User: The target is a YhbY family RNA-binding protein from a Candidatus Woesearchaeota archaeon.

Target sequence: MQKENIDIQVGKNGITPSLIEEIKKHLRAKKDVKVKFLKSFIGDKDRREVAENLNAQLPKKGKLIGNTLMIKN

Starting antibody Fv, numbered sequentially along each chain: VH: EVQLVESGGGLVQPGGSLRLSCAASGFTFRSSLIHWVRQAPGKGLEWVGWIYADFDATNYADSVKGRFTISADTSKNTAYLQMNSLRAEDTAVYYCARFDETYDPSSGKYYYDFYWGQGTLVTVSS VL: DIQMTQSPSSLSASVGDRVTITCRASQDIFKSLAWYQQKPGKAPKLLIYSASSLESGVPSRFSGSGSGTDFTLTISSLQPEDFATYYCQQFNSDPYTFGQGTKVEIK

Backbone model:
Amino acid sequence: MQKENIDIQVGKNGITPSLIEEIKKHLRAKKDVKVKFLKSFIGDKDRREVAENLNAQLPKKGKLIGNTLMIKN
Amino acid sequence: EVQLVESGGGLVQPGGSLRLSCAASGFTFRSSLIHWVRQAPGKGLEWVGWIYADFDATNYADSVKGRFTISADTSKNTAYLQMNSLRAEDTAVYYCARFDETYDPSSGKYYYDFYWGQGTLVTVSS
Amino acid sequence: DIQMTQSPSSLSASVGDRVTITCRASQDIFKSLAWYQQKPGKAPKLLIYSASSLESGVPSRFSGSGSGTDFTLTISSLQPEDFATYYCQQFNSDPYTFGQGTKVEIK
């Protein structure tokens, strides 16, 4: 079985319930997920606050590296 | 006790290659952000790149992209810096370092793990 | 990339002086800033993380302040062992860039 890293980008539509469900679906499928916060979303926001908010809604917590949340399953 | 130990520095001709090693202990290597930072003689600190072994993810400074490759062997808790097409301006002490900022939601606190190795000297000279 | 600019590039001071070093980021880095001390032939030593938090074992004469783009390292009463080069580093976004350094020399 090949290991896959799933790349998800967060643009101007932000972190929606459907995005959160997409992340959860991949985690249930035992895949690792990278969530990149694009400039169109992150803007002047504090990347740490964004990551804290997203992590609070996930069954597994990711590590923030730059503007990417790395969620290891 | 956290340790980062660089090795593999030496004298190399321009256009040559050299591989540096960073042996890590005292922390969980694969889930830590390991950086390479260099310092030319009498100059300031310059970030080179990082590796996050759990994702086999790397990033590089523009000055070294395409010439340097960072890799890791998690069975040996060791990061590597492969330097190709070396130039005189690559002459520096090369440090490996850990720069981790980790949020713990149960405590509401951030934890900071900032550690440096001792450095290894690379000299690129005819 | 976020550029970090330190001021001054060097200074001369006497034991007992109050020393102030500034670091300016080219864009908002919030509080994601570290300060280091480096002596010749040695690796940098962490003094301050998260702009103002004092690292364990670092004397209380060292303090950091600021957020956003303007940051300050202060040594309230300079000691003989404080003659060194000081660097700031931002860790808000990749690449984690350093200031050019400030050399503190004996007067």
């Amino acid at each position: 079985m090949q290991k896959e890293n799933i790349d998800i980008q967060v643009g101007k539509n932000g972190i929606t319930p459907s995005l959160i469900e997409e992340i959860k679906k991949h985690l249930r499928a035992k895949k690792d997920v990278k969530v990149k916060f694009l400039k169109s979303f992150i803007g002047d926001k504090d990347r740490r606050e964004v990551a804290e908010n997203l992590n609070a809604q996930l069954p597994k917590k990711g590590k923030l590296i730059g503007n990417t949340l790395m969620i290891k399953n | 006790e956290v340790q980062l130990v660089e090795s593999g520095g030496g004298l190399v001709q321009p256009g040559g290659s050299l591989r540096l090693s960073c042996a890590a202990s005292g922390f969980t290597f694969r889930s830590s952000l390991i950086h390479w930072v260099r310092q030319a003689p009498g100059k300031g600190l310059e970030w080179v790149g990082w590796i996050y072994a759990d994702f086999d993810a790397t990033n590089y400074a523009d000055s070294v992209k395409g010439r340097f490759t960072i890799s890791a062997d998690t069975s040996k808790n060791t990061a590597y810096l492969q330097m190709n097409s070396l130039r005189a301006e690559d002459t520096a002490v090369y440090y490996c370092a850990r720069f981790d900022e980790t949020y713990d939601p149960s405590s509401g606190k951030y934890y900071y793990d900032f550690y440096w190795g001792q450095g290894t000297l690379v000299t690129v000279s005819s | 990339d976020i550029q970090m600019t330190q001021s001054p590039s060097s200074l001369s001071a006497s034991v007992g002086d109050r020393v102030t070093i500034t670091c300016r980021a080219s864009q908002d880095i919030f509080k994601s800033l570290a300060w280091y001390q480096q002596k010749p032939g040695k690796a940098p030593k962490l003094l301050i993380y998260s702009a103002s938090s004092l690292e364990s074992g670092v004397p209380s004469r060292f303090s950091g302040s600021g957020s956003g783009t303007d940051f300050t390292l202060t040594i309230s009463s300079l000691q003989p062992e404080d003659f060194a080069t000081y660097y700031c580093q931002q860790f808000n976004s990749d690449p984690y860039t350093f200031g050019q350094g400030t050399k503190v020399e004996i007067k």

Advisor: Every structure and binding effect here is a computed judgment of a modelled interface, with nothing measured.

User: What do VH Glu101Asp and VH Pro105Asp do?

Advisor: Predicted affinity falls, so the starting design remains the current lead. In CDR-H3, VH Glu101 forms salt bridges with the target's Arg47 and Arg48. The shorter aspartate keeps only the Arg48 bridge, though its backbone gains a hydrogen bond to target Lys63. VH Asp105 only grazes target Lys61, perhaps too little to compensate.

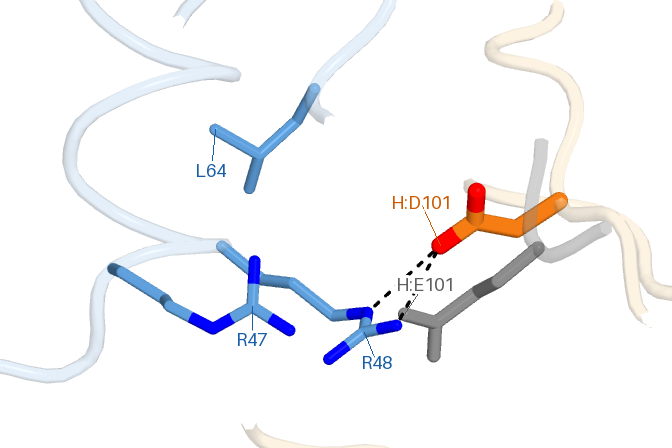
VH Glu101Asp near target Arg47, Arg48 and Leu64, with the old side chain gray, the new one orange and target residues blue. Dashes in these pictures mark polar contacts in a single prediction; the description keeps to bonds found in a majority of the models.

User: How about VH Asp54Glu, VL Phe30Asn and VL Phe91Tyr?

Advisor: Predicted binding is about the same, and the current lead stands. VH Glu54 loses the aspartate's backbone hydrogen bond and packing with target Lys72. VL Asn30 trades packing against target Lys45 and Asp46 for a hydrogen bond to Asp44's backbone, while VL Tyr91 keeps its backbone bond to target Arg47. Gains and losses may cancel.

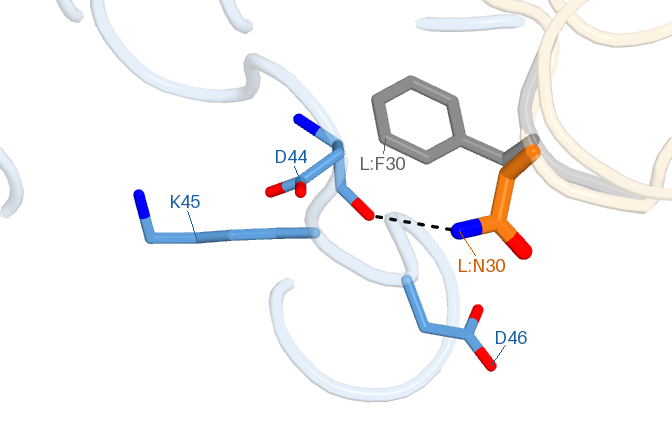
VL Phe30Asn near target Asp44, Lys45 and Asp46, with the old binder overlaid on the new pose.

User: And VH Arg30Trp with VH Asp100Glu?

Advisor: This candidate is a far poorer predicted binder and is dropped. No reliable pose emerges. VH Arg30 sits unfavorably near the target's positive Lys72, whereas VH Asp100 pairs with target Lys63. A longer acid might misalign that bridge, but the bulky tryptophan could also be responsible.

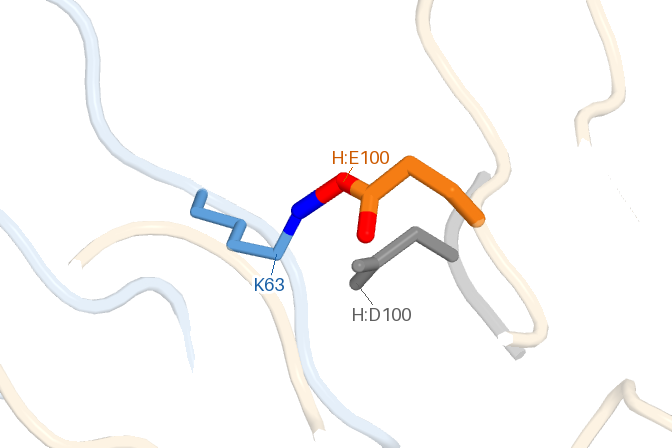
VH Asp100Glu beside target Lys63.

User: What happens with VH Tyr52Asp and VL Phe30Leu?

Advisor: Predicted affinity falls sharply, leaving the current lead in place. The complex cannot be modelled with confidence. In CDR-H2, VH Tyr52 lies against target Lys63, Ile65 and Met70, a largely greasy surface that probably suits a small acid poorly. VL Phe30 loses its ring too, so the blame is uncertain.

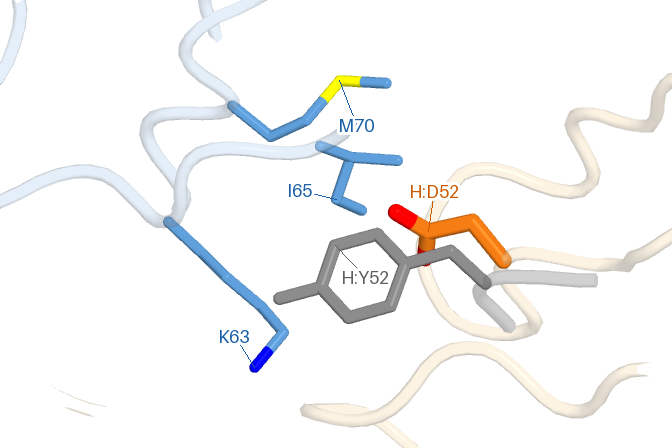
VH Tyr52Asp near target Lys63, Ile65 and Met70, with the variant overlaid on the earlier pose.

User: What about VH Pro105Asp with VL Ser32Tyr?

Advisor: The pair is predicted to boost binding and becomes the current lead. In CDR-L1, VL Ser32 only brushes the target's Arg47 and Arg48; tyrosine reaches farther, hydrogen bonding to Asp46 and packing against Asp46 and Arg48. VH Asp105 meets target Lys61, where proline had no stable contact, though it also nears the like-charged Glu52. The tyrosine's reach plausibly helps, but its effect is not isolated.

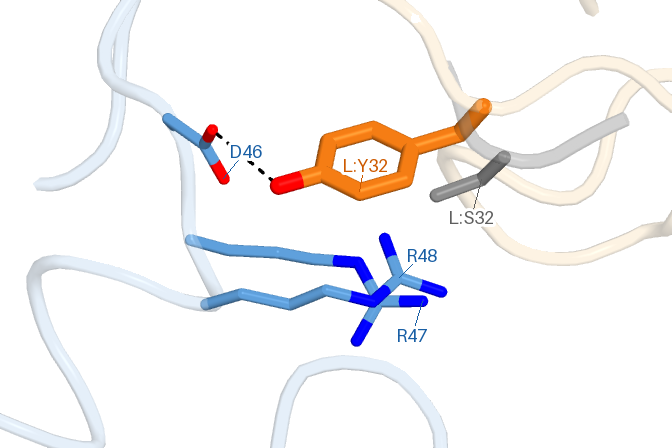
VL Ser32Tyr near target Asp46, Arg47 and Arg48.

User: How do VH Phe55Leu, VH Tyr103Asn and VL Asn92His fare?

Advisor: The candidate is expected to be a weaker binder and is set aside. VH Leu55 touches the same target residues as phenylalanine, including Lys34, Met70 and Ile71, but with less surface. VH Asn103 loses the ring's packing on target Glu52. VL His92 keeps a backbone bond to target Arg47 but loses the one to Arg48. Any of these could contribute.

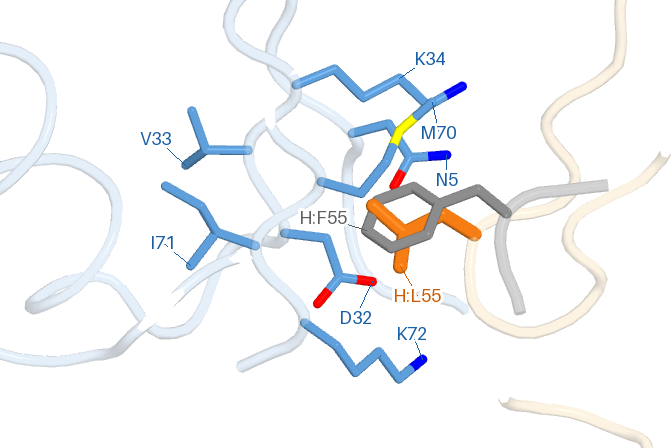
VH Phe55Leu among target residues including Asp32, Lys34, Met70 and Lys72.

User: And VH Asp100Ser, VH Tyr110His and VL Tyr32Ile?

Advisor: These are predicted to diminish binding greatly, and none is kept. The pose becomes uncertain. Serine cannot form VH Asp100's salt bridge with target Lys63, histidine shortens VH Tyr110's reach toward target Arg48 and Glu52, and isoleucine lacks VL Tyr32's hydroxyl for target Asp46. Their effects cannot be separated.

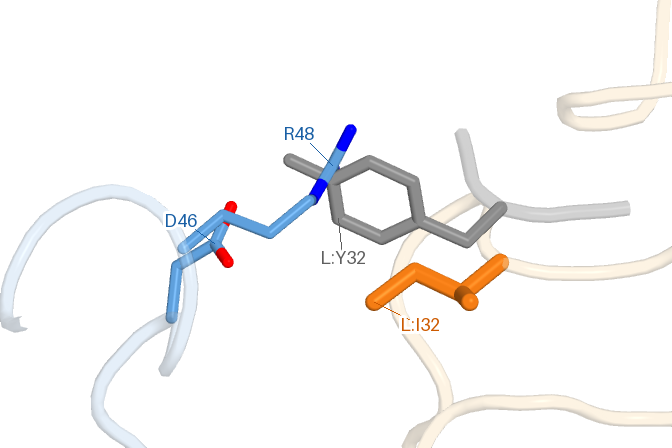
VL Tyr32Ile near target Asp46 and Arg48.

User: What about VH Asp100Tyr, VH Glu101Tyr and VL Tyr32Arg?

Advisor: This candidate is predicted to bind far worse, so the current lead holds. Again there is no dependable pose. The acids that pair with target Lys63 and Arg48 are both gone, and VL Arg32 adds positive charge where tyrosine lay against target Arg48. A charge mismatch is a reasonable inference.

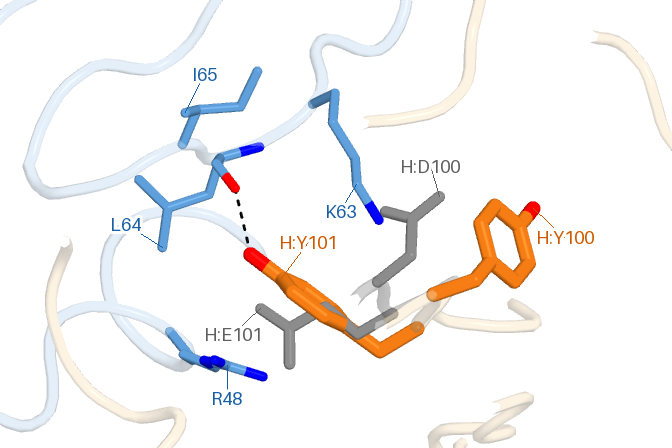
VH Asp100Tyr and VH Glu101Tyr near target Arg48, Lys63, Leu64 and Ile65.

User: What do VL Phe30Tyr and VL Phe91Tyr do?

Advisor: Predicted affinity falls, and the pair is not adopted. VL Tyr30 hydrogen bonds to the backbone of target Asp44, Lys45 and Asp46, though it loses phenylalanine's packing on Lys45. VL Tyr91 bonds through its backbone to target Arg47 as well as Arg48. These contacts do not explain the decline.

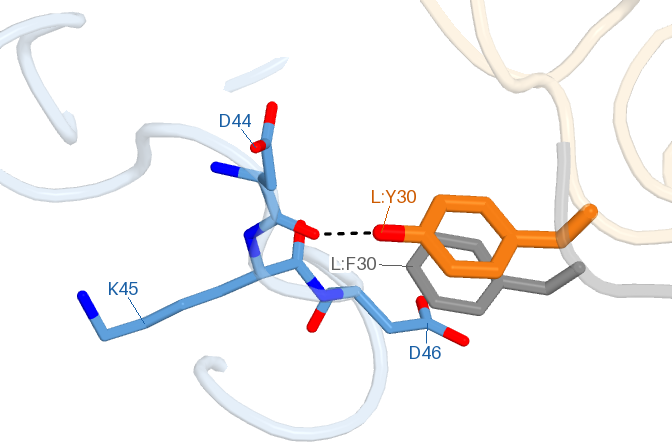
VL Phe30Tyr near target Asp44, Lys45 and Asp46.

User: How about VH Glu101Gln with VL Asn92Glu?

Advisor: It is expected to be a much weaker binder, leaving the current lead unchanged. Neutral VH Gln101 turns the salt bridge with target Arg48 into a hydrogen bond. VL Glu92 adds bridges to target Arg47 and Arg48, but VH Leu33 leaves target Ile65 and VH Tyr110 loses its bond to target Glu52. Where the acid sits may matter more than having one nearby.

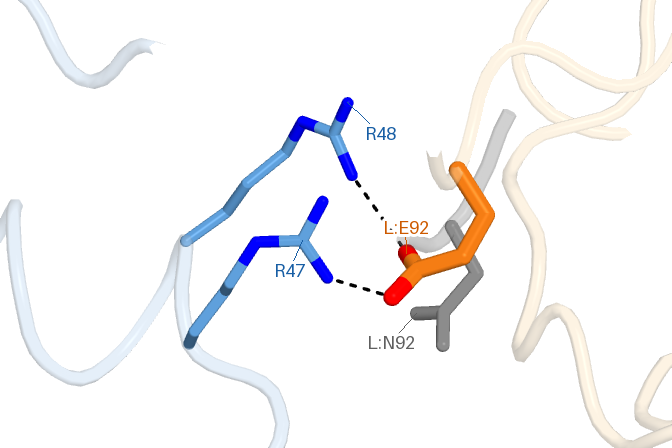
VL Asn92Glu beside target Arg47 and Arg48.

User: And VL Phe30Leu with VL Tyr32Asn?

Advisor: The result is a poorer predicted binder, which is discarded. VL Leu30 only skims the target loop from Asp44 to Asp46, where phenylalanine packed. VL Asn32 hydrogen bonds to target Arg48 but gives up tyrosine's packing and its bond to Asp46. New polar contacts elsewhere apparently fail to offset the lost rings.

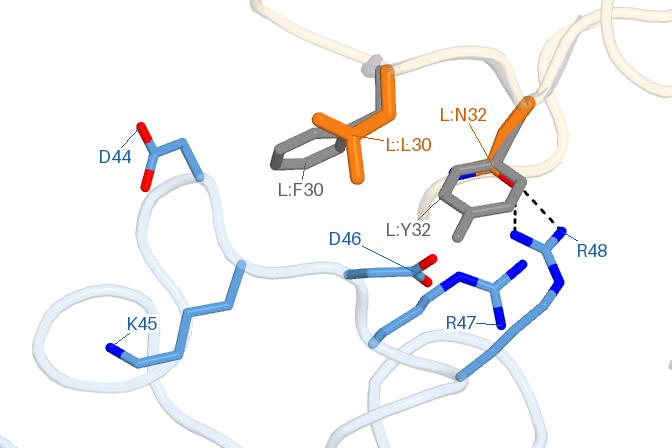
VL Phe30Leu and VL Tyr32Asn near target Asp44 through Arg48, with the old binder overlaid on the new pose.

User: What happens with VH Glu101Asp, VH Tyr112Gln and VL Phe30Tyr?

Advisor: Predicted affinity rises, and all three enter the current lead. VH Asp101 keeps the salt bridge with target Arg48 and adds a backbone bond to Lys63. VH Gln112 just reaches target Arg48, where tyrosine made no lasting contact. VL Tyr30 preserves packing on target Lys45 and Asp46 while bonding to Asp44's backbone. VH Asp101 and VL Tyr30 each appeared in a poorer candidate, so context seems to matter.

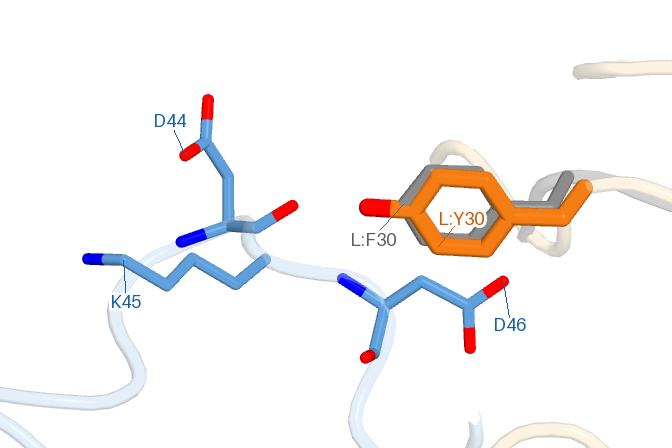
VL Phe30Tyr alongside target Asp44, Lys45 and Asp46.

User: How do VH Phe55Tyr and VL Asn92Arg fare?

Advisor: Predicted affinity is essentially unchanged, so neither is carried forward. VH Tyr55 covers most of phenylalanine's patch, missing only target Ile71. VL Arg92 retains the backbone bond to target Arg47, which may explain why such a different side chain is tolerated.

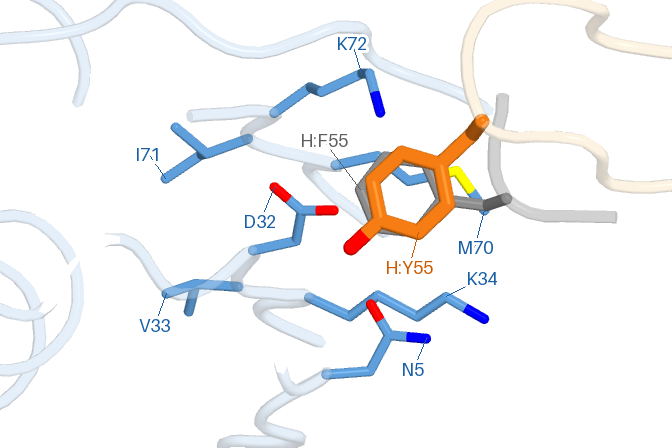
VH Phe55Tyr among target residues including Asp32, Lys34, Met70 and Ile71.

User: What about VH Asp113Ser and VL Asp94Glu?

Advisor: This candidate is predicted to bind better and takes over as the current lead. Neither position, in CDR-H3 or CDR-L3, touches the target consistently before or after, so contacts offer no explanation. An indirect effect on loop shape is possible.

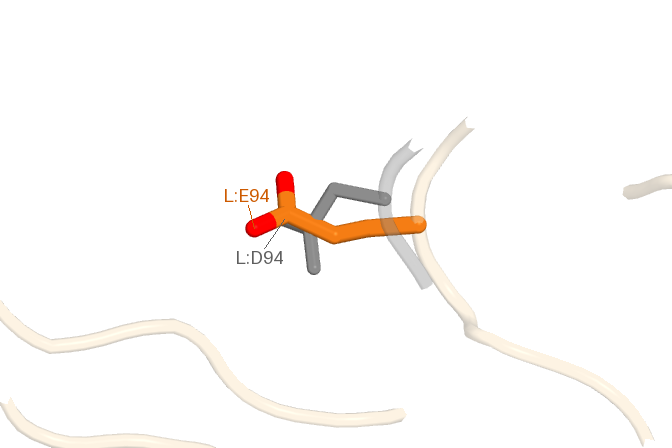
VL Asp94Glu, with the old binder overlaid on the new pose and no target residue close enough to draw.

User: And VH Gln112Tyr with VL Tyr32Ser?

Advisor: Restoring these starting residues is predicted to diminish binding greatly, so the current lead stays. By now VH Gln112 packs against target Arg48, and VL Tyr32 rests on target Arg47 and bonds to its backbone. Both replacements hydrogen bond to Arg48, but the ring on Arg47 is gone and VL Tyr30 shifts from target Asp46 to Asp44. Lost CDR-L1 packing may be the cost, though the VH replacement could share the blame.

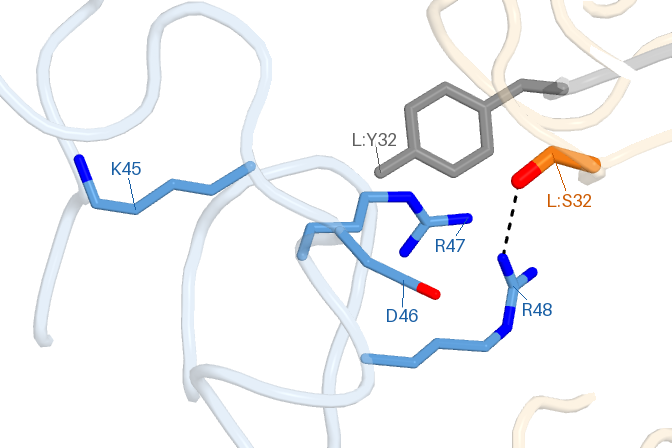
VL Tyr32Ser near target Lys45, Asp46, Arg47 and Arg48.

User: Which design is best overall?

Advisor: The current lead, which is predicted to bind far better than the start and has a confidently modelled interface. It carries VH Glu101Asp, Pro105Asp, Tyr112Gln and Asp113Ser, plus VL Phe30Tyr, Ser32Tyr and Asp94Glu.

Its sequence: VH: EVQLVESGGGLVQPGGSLRLSCAASGFTFRSSLIHWVRQAPGKGLEWVGWIYADFDATNYADSVKGRFTISADTSKNTAYLQMNSLRAEDTAVYYCARFDDTYDDSSGKYYQSFYWGQGTLVTVSS VL: DIQMTQSPSSLSASVGDRVTITCRASQDIYKYLAWYQQKPGKAPKLLIYSASSLESGVPSRFSGSGSGTDFTLTISSLQPEDFATYYCQQFNSEPYTFGQGTKVEIK

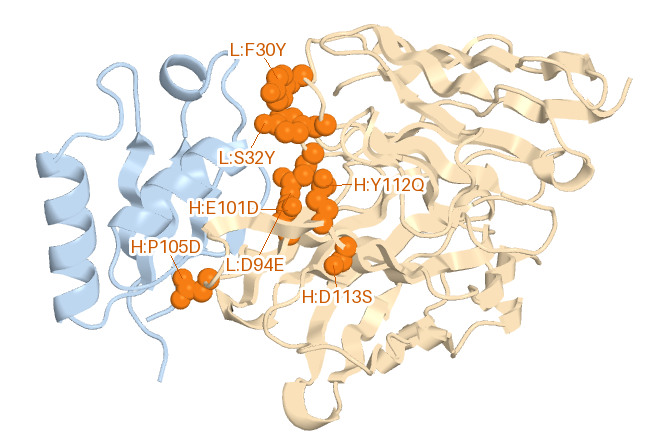
The final complex, with the target pale blue, the binder pale orange and side chains that differ from the start as orange spheres.

User: What does this target want from a binder?

Advisor: The predictions favor acids at VH 100 and 101, facing target Lys63 and Arg48, and tyrosines at VL 30 and 32 against the target's Asp46 and Arg47. VH Leu33, Trp50, Tyr52 and Phe55 give hydrophobic cover to the target strands around Ile65 and Met70, while VH Tyr103 and Tyr110 lie along the target helix at Glu52 and Asn55. VL 91 and 92 hold target Arg47 through their backbones, so side-chain identity may matter less there.

The predictions argue against replacing VH Asp100, neutralizing VH 101, or shrinking the aromatics at VH 52 and VL 32, although each such replacement came with others. Extra hydrogen bonds or salt bridges alone are no assurance of better predicted binding, especially when existing packing is lost.